Target, the Amycolatopsis UPF0311 protein GCM10017566_18300: MCVPPPRAGGSRRGGPLFPAPALEYVATVVVELGAPLDFGETPDGHHRVVPITGGTVDGPELSGAVQPGGADWQRVLPDGTTLVEARYTLELETTEPARLVAVTSTGLRTGPPDVLAALARDEEVDVATYYFRLCIRATTANATHGWLNTSLLVATAERTALQVRYDMHRMS

Starting design, a 73-residue minibinder: SEEEERRERRRLMDRMSDVLARMAKSGDQPERVAELREEMRKAILGRASVEELEELLARIEAALAEQRARRAQ

The site is a surface of target strands and adjoining loops, met by two binder helices. On helix 1, Arg9 forms a salt bridge with target Glu93, Arg10 engages target Thr28 and Asp58, Met13 lies against that same aspartate, and Lys25 reaches target Leu162. On helix 2, Arg37 hydrogen-bonds to target Thr53, while Arg41, Ile44 and Leu45 cover the patch around target Gly64 and Ala65. Arg47, in a binder loop, also pairs with target Glu93. All structures and outcomes here are computed predictions, not laboratory measurements.

Round 1 makes I44H and L45Y in helix 2. In this variant, predicted recognition of the target is far poorer than in the starting baseline. Binder Ile44 and Leu45 rest on target Gly64, with the leucine extending to Ala65 and Glu91, but the variant cannot be placed reliably. Rigid, more polar rings may fit this patch less well than aliphatic chains.

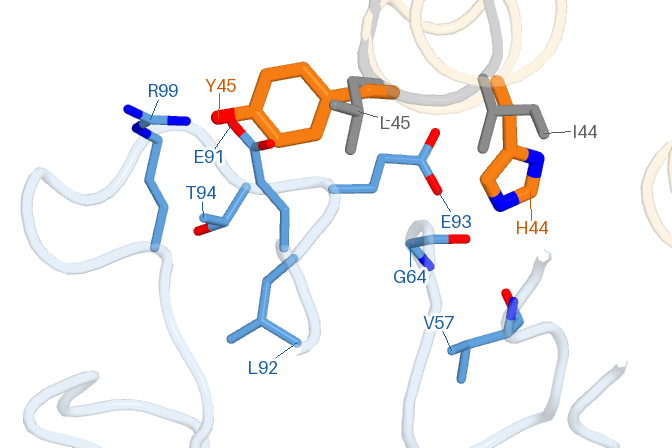
I44H and L45Y laid onto the earlier pose, with old side chains gray, new ones orange, and target residues including Gly64 and Glu91 blue. These views use one predicted model apiece and draw its polar contacts as dashes; some don't hold up in repeat predictions, and the text doesn't count them.

Round 2 makes A21T and K25L in helix 1. Predicted affinity is improved over the baseline. Binder Ala21 only grazes the target, whereas Thr21 brings a hydroxyl and hydrogen-bonds to target Glu32. Binder Leu25 keeps the lysine's contact with target Leu162 and adds Ala161, a reasonable match for a nonpolar loop. Either mutation could account for the gain, and both are carried forward.

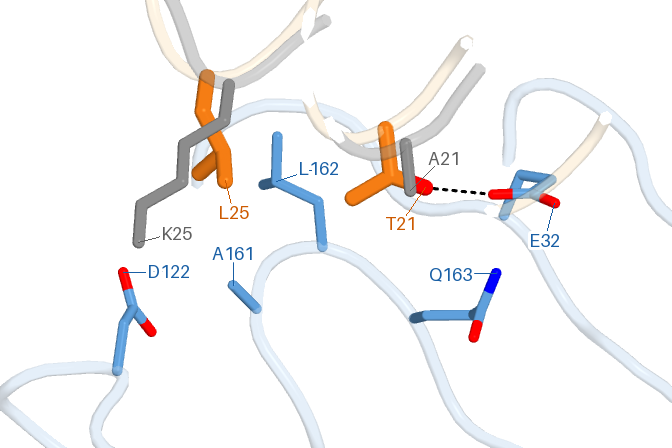
A21T and K25L beside target Glu32, Ala161, Leu162 and Gln163.

Round 3 combines R10F, S17A, R41V and I44P. The modelled interaction loses much of its strength against the baseline, and no dependable pose emerges. The mutations remove the groups that link binder Arg10 to target Thr28 and Asp58, binder Ser17 to target Glu32, and binder Arg41 to target Glu91. Proline may also distort helix 2, so no single cause stands out.

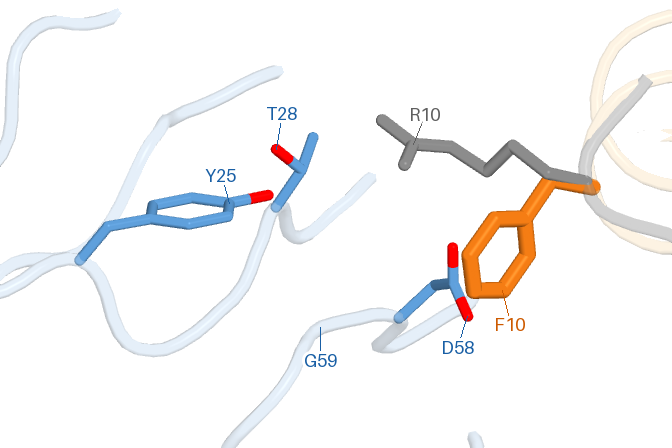
R10F laid onto the earlier pose, near target Tyr25, Thr28 and Asp58.

Round 4 makes M13N, D18Q, L45R and R47N. On this prediction, they would make binding far weaker. In the baseline, binder Met13, Leu45 and Arg47 lie against target Asp58, the Gly64 patch and Glu93 respectively, while binder Asp18 just brushes target Gln163. The variant's placement is uncertain. Putting a charge where leucine sits is one plausible cost.

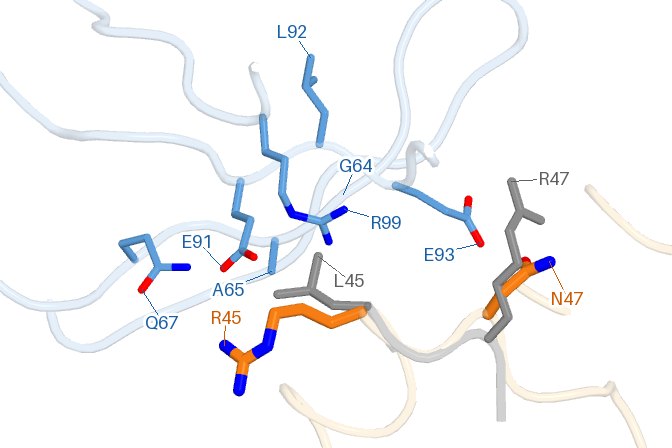
L45R and R47N with target Gly64, Ala65, Glu91 and Glu93.

Round 5 tries L45M and R47K. Where these are made, the binder's predicted affinity drops sharply. Both are conservative, yet the variant has no trustworthy pose. The branched shape of binder Leu45 may matter over target Gly64 and Ala65, or lysine may substitute poorly for binder Arg47 against target Glu93. This round cannot separate the two.

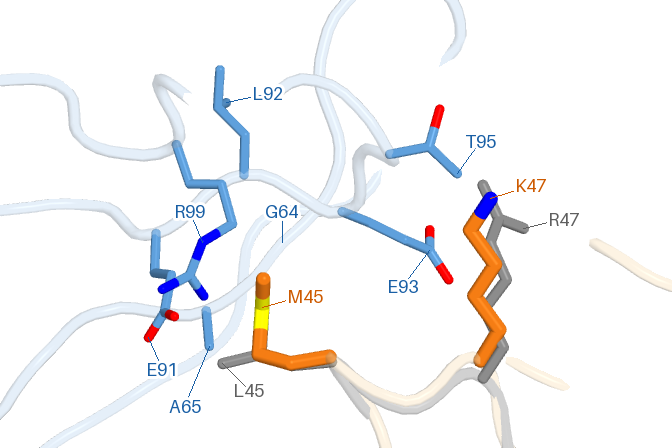
L45M and R47K with target Gly64, Ala65, Glu91 and Glu93.

Round 6 pairs L25W with R47M. The computed verdict is strongly destabilizing for binding. The baseline sets binder Leu25 against target Ala161 and Leu162, and binder Arg47 against target Glu93, but the new contacts cannot be read with confidence. Tryptophan may be too bulky for that loop, and methionine removes a positive charge beside an acid.

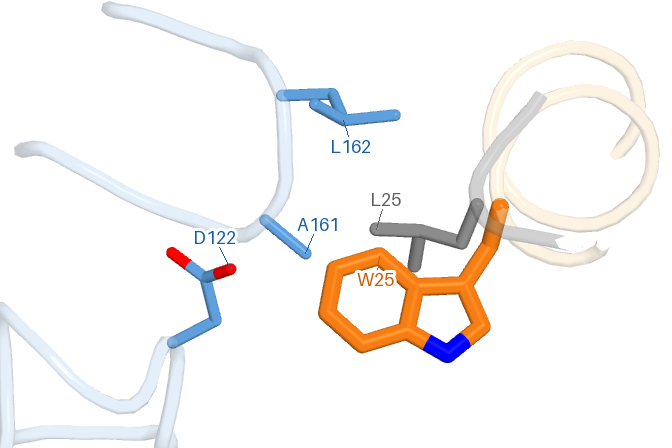
L25W near target Asp122, Ala161 and Leu162.

Round 7 makes M13K in helix 1 and M40H in helix 2. Predicted recognition of the target is improved over the baseline. Where binder Met13 simply lies against target Asp58, Lys13 forms a salt bridge. Binder His40, like the methionine before it, makes only glancing contact, so the charge pair is the likelier explanation, though it is not isolated. Elsewhere, binder Asp18 gains a hydrogen bond to target Gln163, binder Ile44 settles on target Thr56, and binder Thr21 loses its bond to target Glu32 while meeting Leu162. Both mutations join the baseline.

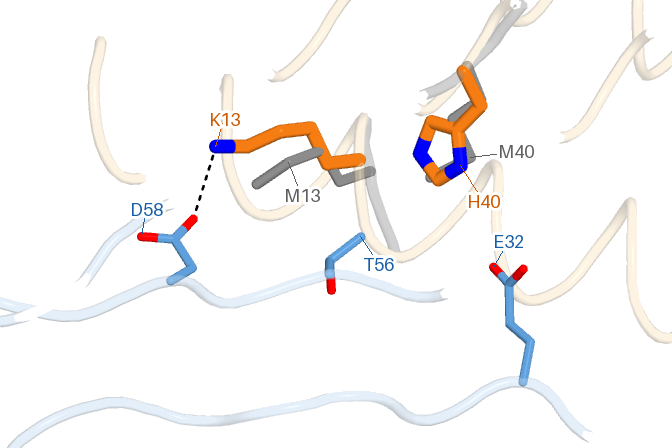
M13K and M40H with target Glu32, Thr56 and Asp58.

Round 8 makes R10K and R47G. Predicted affinity is roughly retained, and the baseline stays. Binder Lys10 still touches target Asp58 but lacks the arginine's hydrogen bonds to target Tyr25 and Thr28. Binder Gly47 gives up the salt bridge to target Glu93, while binder Arg37 gains contact with target Glu32. The side chain at 47 therefore looks dispensable, which points toward L45M and L25W as the costly mutations in rounds 5 and 6.

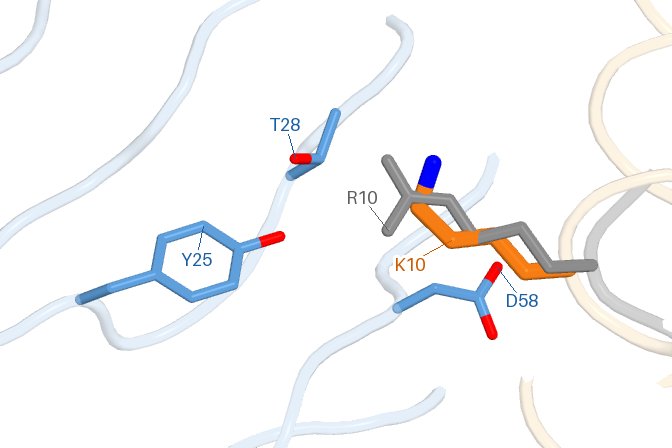
R10K beside target Tyr25, Thr28 and Asp58.

Round 9 makes R10W and R37E. The interaction is predicted to lose a great deal of strength against the baseline, and the variant finds no settled position. Tryptophan probably cannot reproduce the bonds from binder Arg10 to target Tyr25 and Thr28. Binder Arg37 lies on target Thr53 and pairs with Glu32, so reversing its charge could turn attraction into repulsion.

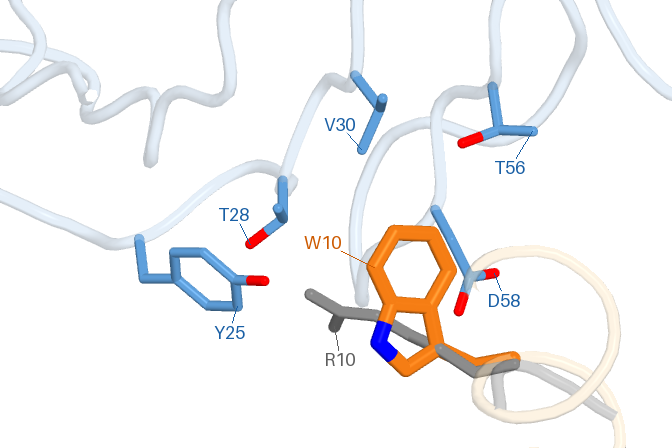
R10W among target Tyr25, Thr28, Val30, Thr56 and Asp58.

Round 10 combines S17R, D18N, T21M and L45R. On this prediction, binding would be much weaker. In the baseline, binder Ser17 hydrogen-bonds to target Glu32, and binder Asp18 and Thr21 to target Gln163. Long side chains at 17 and 21 may crowd this close polar network, and binder Leu45 is again replaced. Without a reliable pose, the cause remains open.

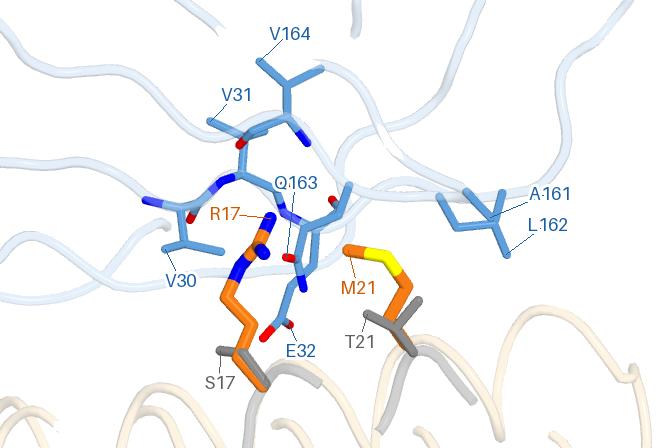
S17R and T21M laid onto the earlier pose, near target Val30, Glu32, Leu162 and Gln163.

Round 11 makes R10K, K13N, D14M and L25K, all in helix 1. With these in place, predicted affinity climbs. Binder Asp14 hardly reaches the target, whereas Met14 lies against target Val30 and Arg165, plausibly adding nonpolar burial. Binder Asn13 trades the salt bridge with target Asp58 for a hydrogen bond and also touches Thr56. Binder Lys10 this time keeps the bonds to target Tyr25 and Thr28, and binder Lys25 preserves the leucine's contacts. In addition, binder Arg6 meets target Gly59 and Pro60, and binder Arg37 presses on target Glu32. Credit cannot be divided, and all four mutations are carried forward.

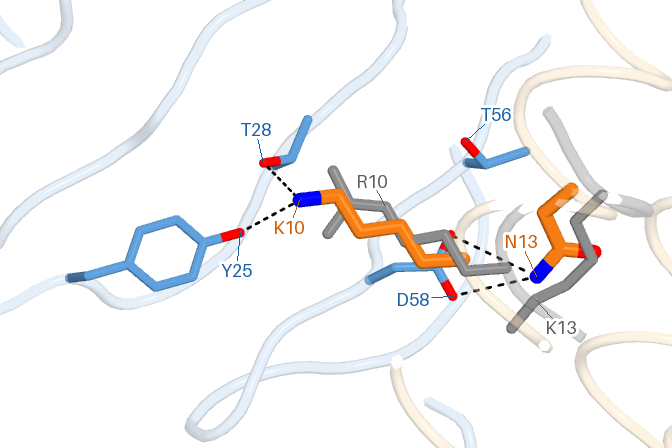
R10K and K13N with target Tyr25, Thr28, Thr56 and Asp58.

Round 12 makes K10Q and S17N. The predicted verdict is strongly destabilizing for binding. Binder Gln10 keeps the hydrogen bonds to target Tyr25 and Thr28, but no longer lies snugly on the threonine and offers no charge to Asp58. Binder Asn17 turns to target Val30 and Thr56, abandoning the serine's bonds to Glu32 and Gln163. Binder Asp18 also loses target Gln163. A new salt bridge from binder Arg41 to target Glu91 apparently does not compensate.

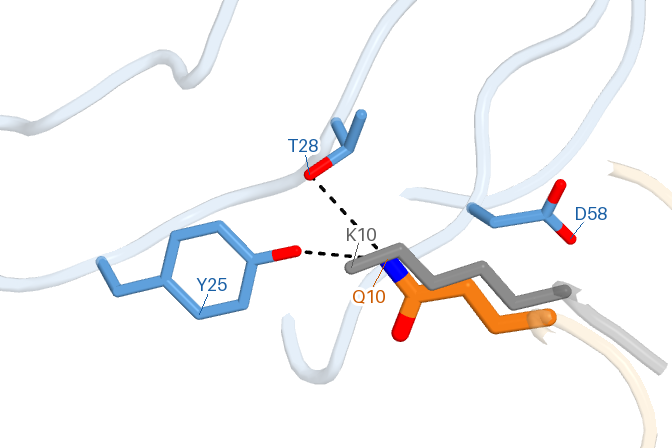
K10Q beside target Tyr25, Thr28 and Asp58.

Round 13 makes R6K and K25E, toward opposite ends of helix 1. Predicted recognition is about equal to that of the baseline, which stays. Binder Lys6 loses the arginine's hold on target Gly59 and Pro60, and binder Glu25 only skims target Ala161 and Leu162. These outlying contacts seem to contribute little.

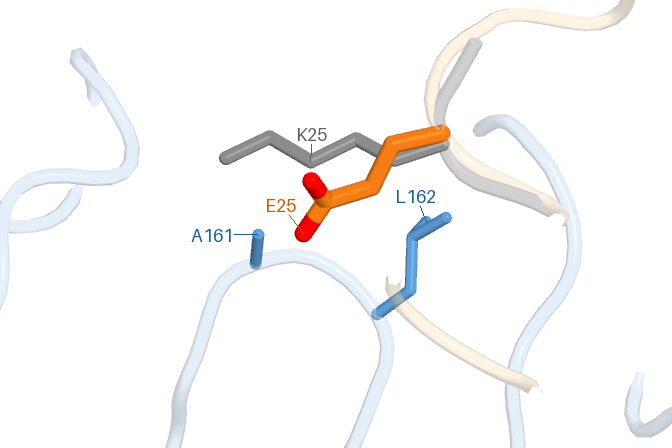
K25E near target Ala161 and Leu162.

Round 14 makes M14N and R37H. Predicted affinity is greatly diminished versus the baseline, with no dependable pose. Asparagine is shorter and more polar than binder Met14, which covers target Val30 and Arg165. Histidine, short and mostly neutral, is unlikely to replace the salt bridge from binder Arg37 to target Glu32. Either loss could be responsible.

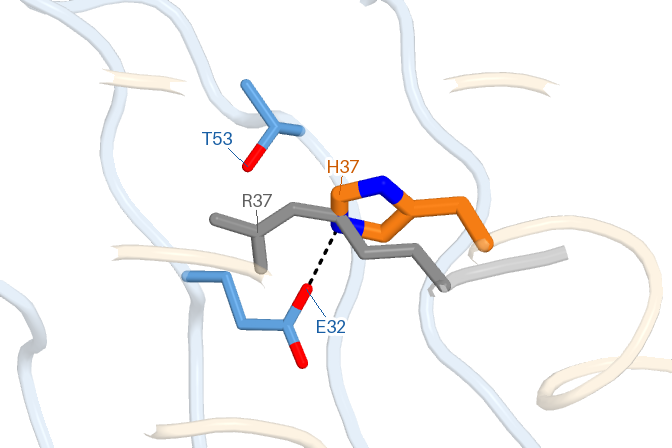
R37H beside target Glu32 and Thr53.

Round 15 makes R37Q and I44V in helix 2. The modelled interaction loses much of its strength against the baseline. Binder Gln37 hydrogen-bonds to target Glu32 but loses the salt bridge and the contact with Thr53. Binder Val44 reaches only target Gly64, where isoleucine also covers Thr56 and Ala65, and binder Asp18 loses its bond to target Gln163. Lost charge and shorter reach may both contribute.

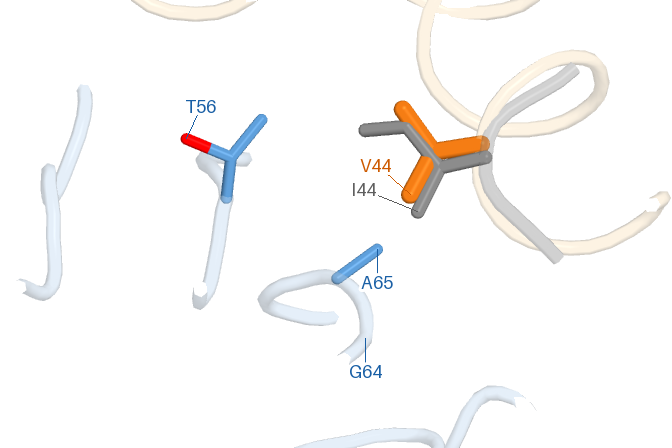
I44V with target Thr56, Gly64 and Ala65.

The best design comes from round 11 and differs from the start by R10K, M13N, D14M, A21T and M40H. It is predicted to bind far better than the start, through a confidently modelled interface.

Final design: SEEEERRERKRLNMRMSDVLTRMAKSGDQPERVAELREEHRKAILGRASVEELEELLARIEAALAEQRARRAQ

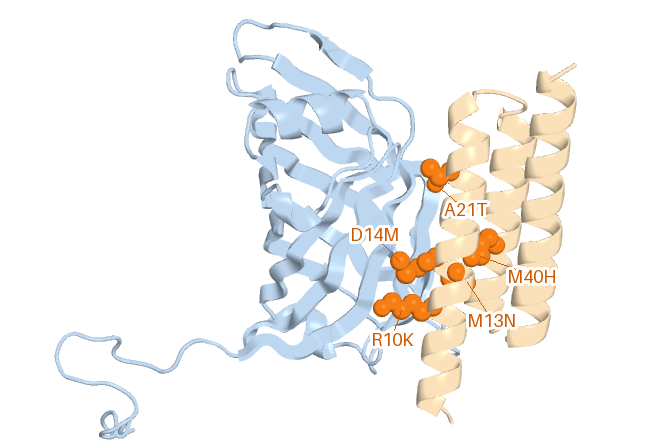
The whole final complex, with the target pale blue, the binder pale orange and side chains that differ from the start as orange spheres.

Against this target, the predictions favor positive charges facing its strand acids: lysine or arginine at binder position 10 beside target Asp58, and arginine at 37 beside target Glu32. Along helix 1 they favor asparagine or lysine at 13 for target Asp58, methionine at 14 over target Val30, and compact polar Ser17, Asp18 and Thr21 around target Gln163. On helix 2 they favor branched aliphatic Ile44 and Leu45 over target Gly64 and Ala65. Binder positions 6, 25 and 47 appear more tolerant, while the salt bridge from binder Arg9 is untested.

Since every round changes several residues, these preferences are inferred from combinations. The predictions argue against aromatic or uncharged residues at binder position 10, bulk at 17 and 21, tryptophan at 25, loss of the positive charge at 37, and even conservative replacements at 44 and 45.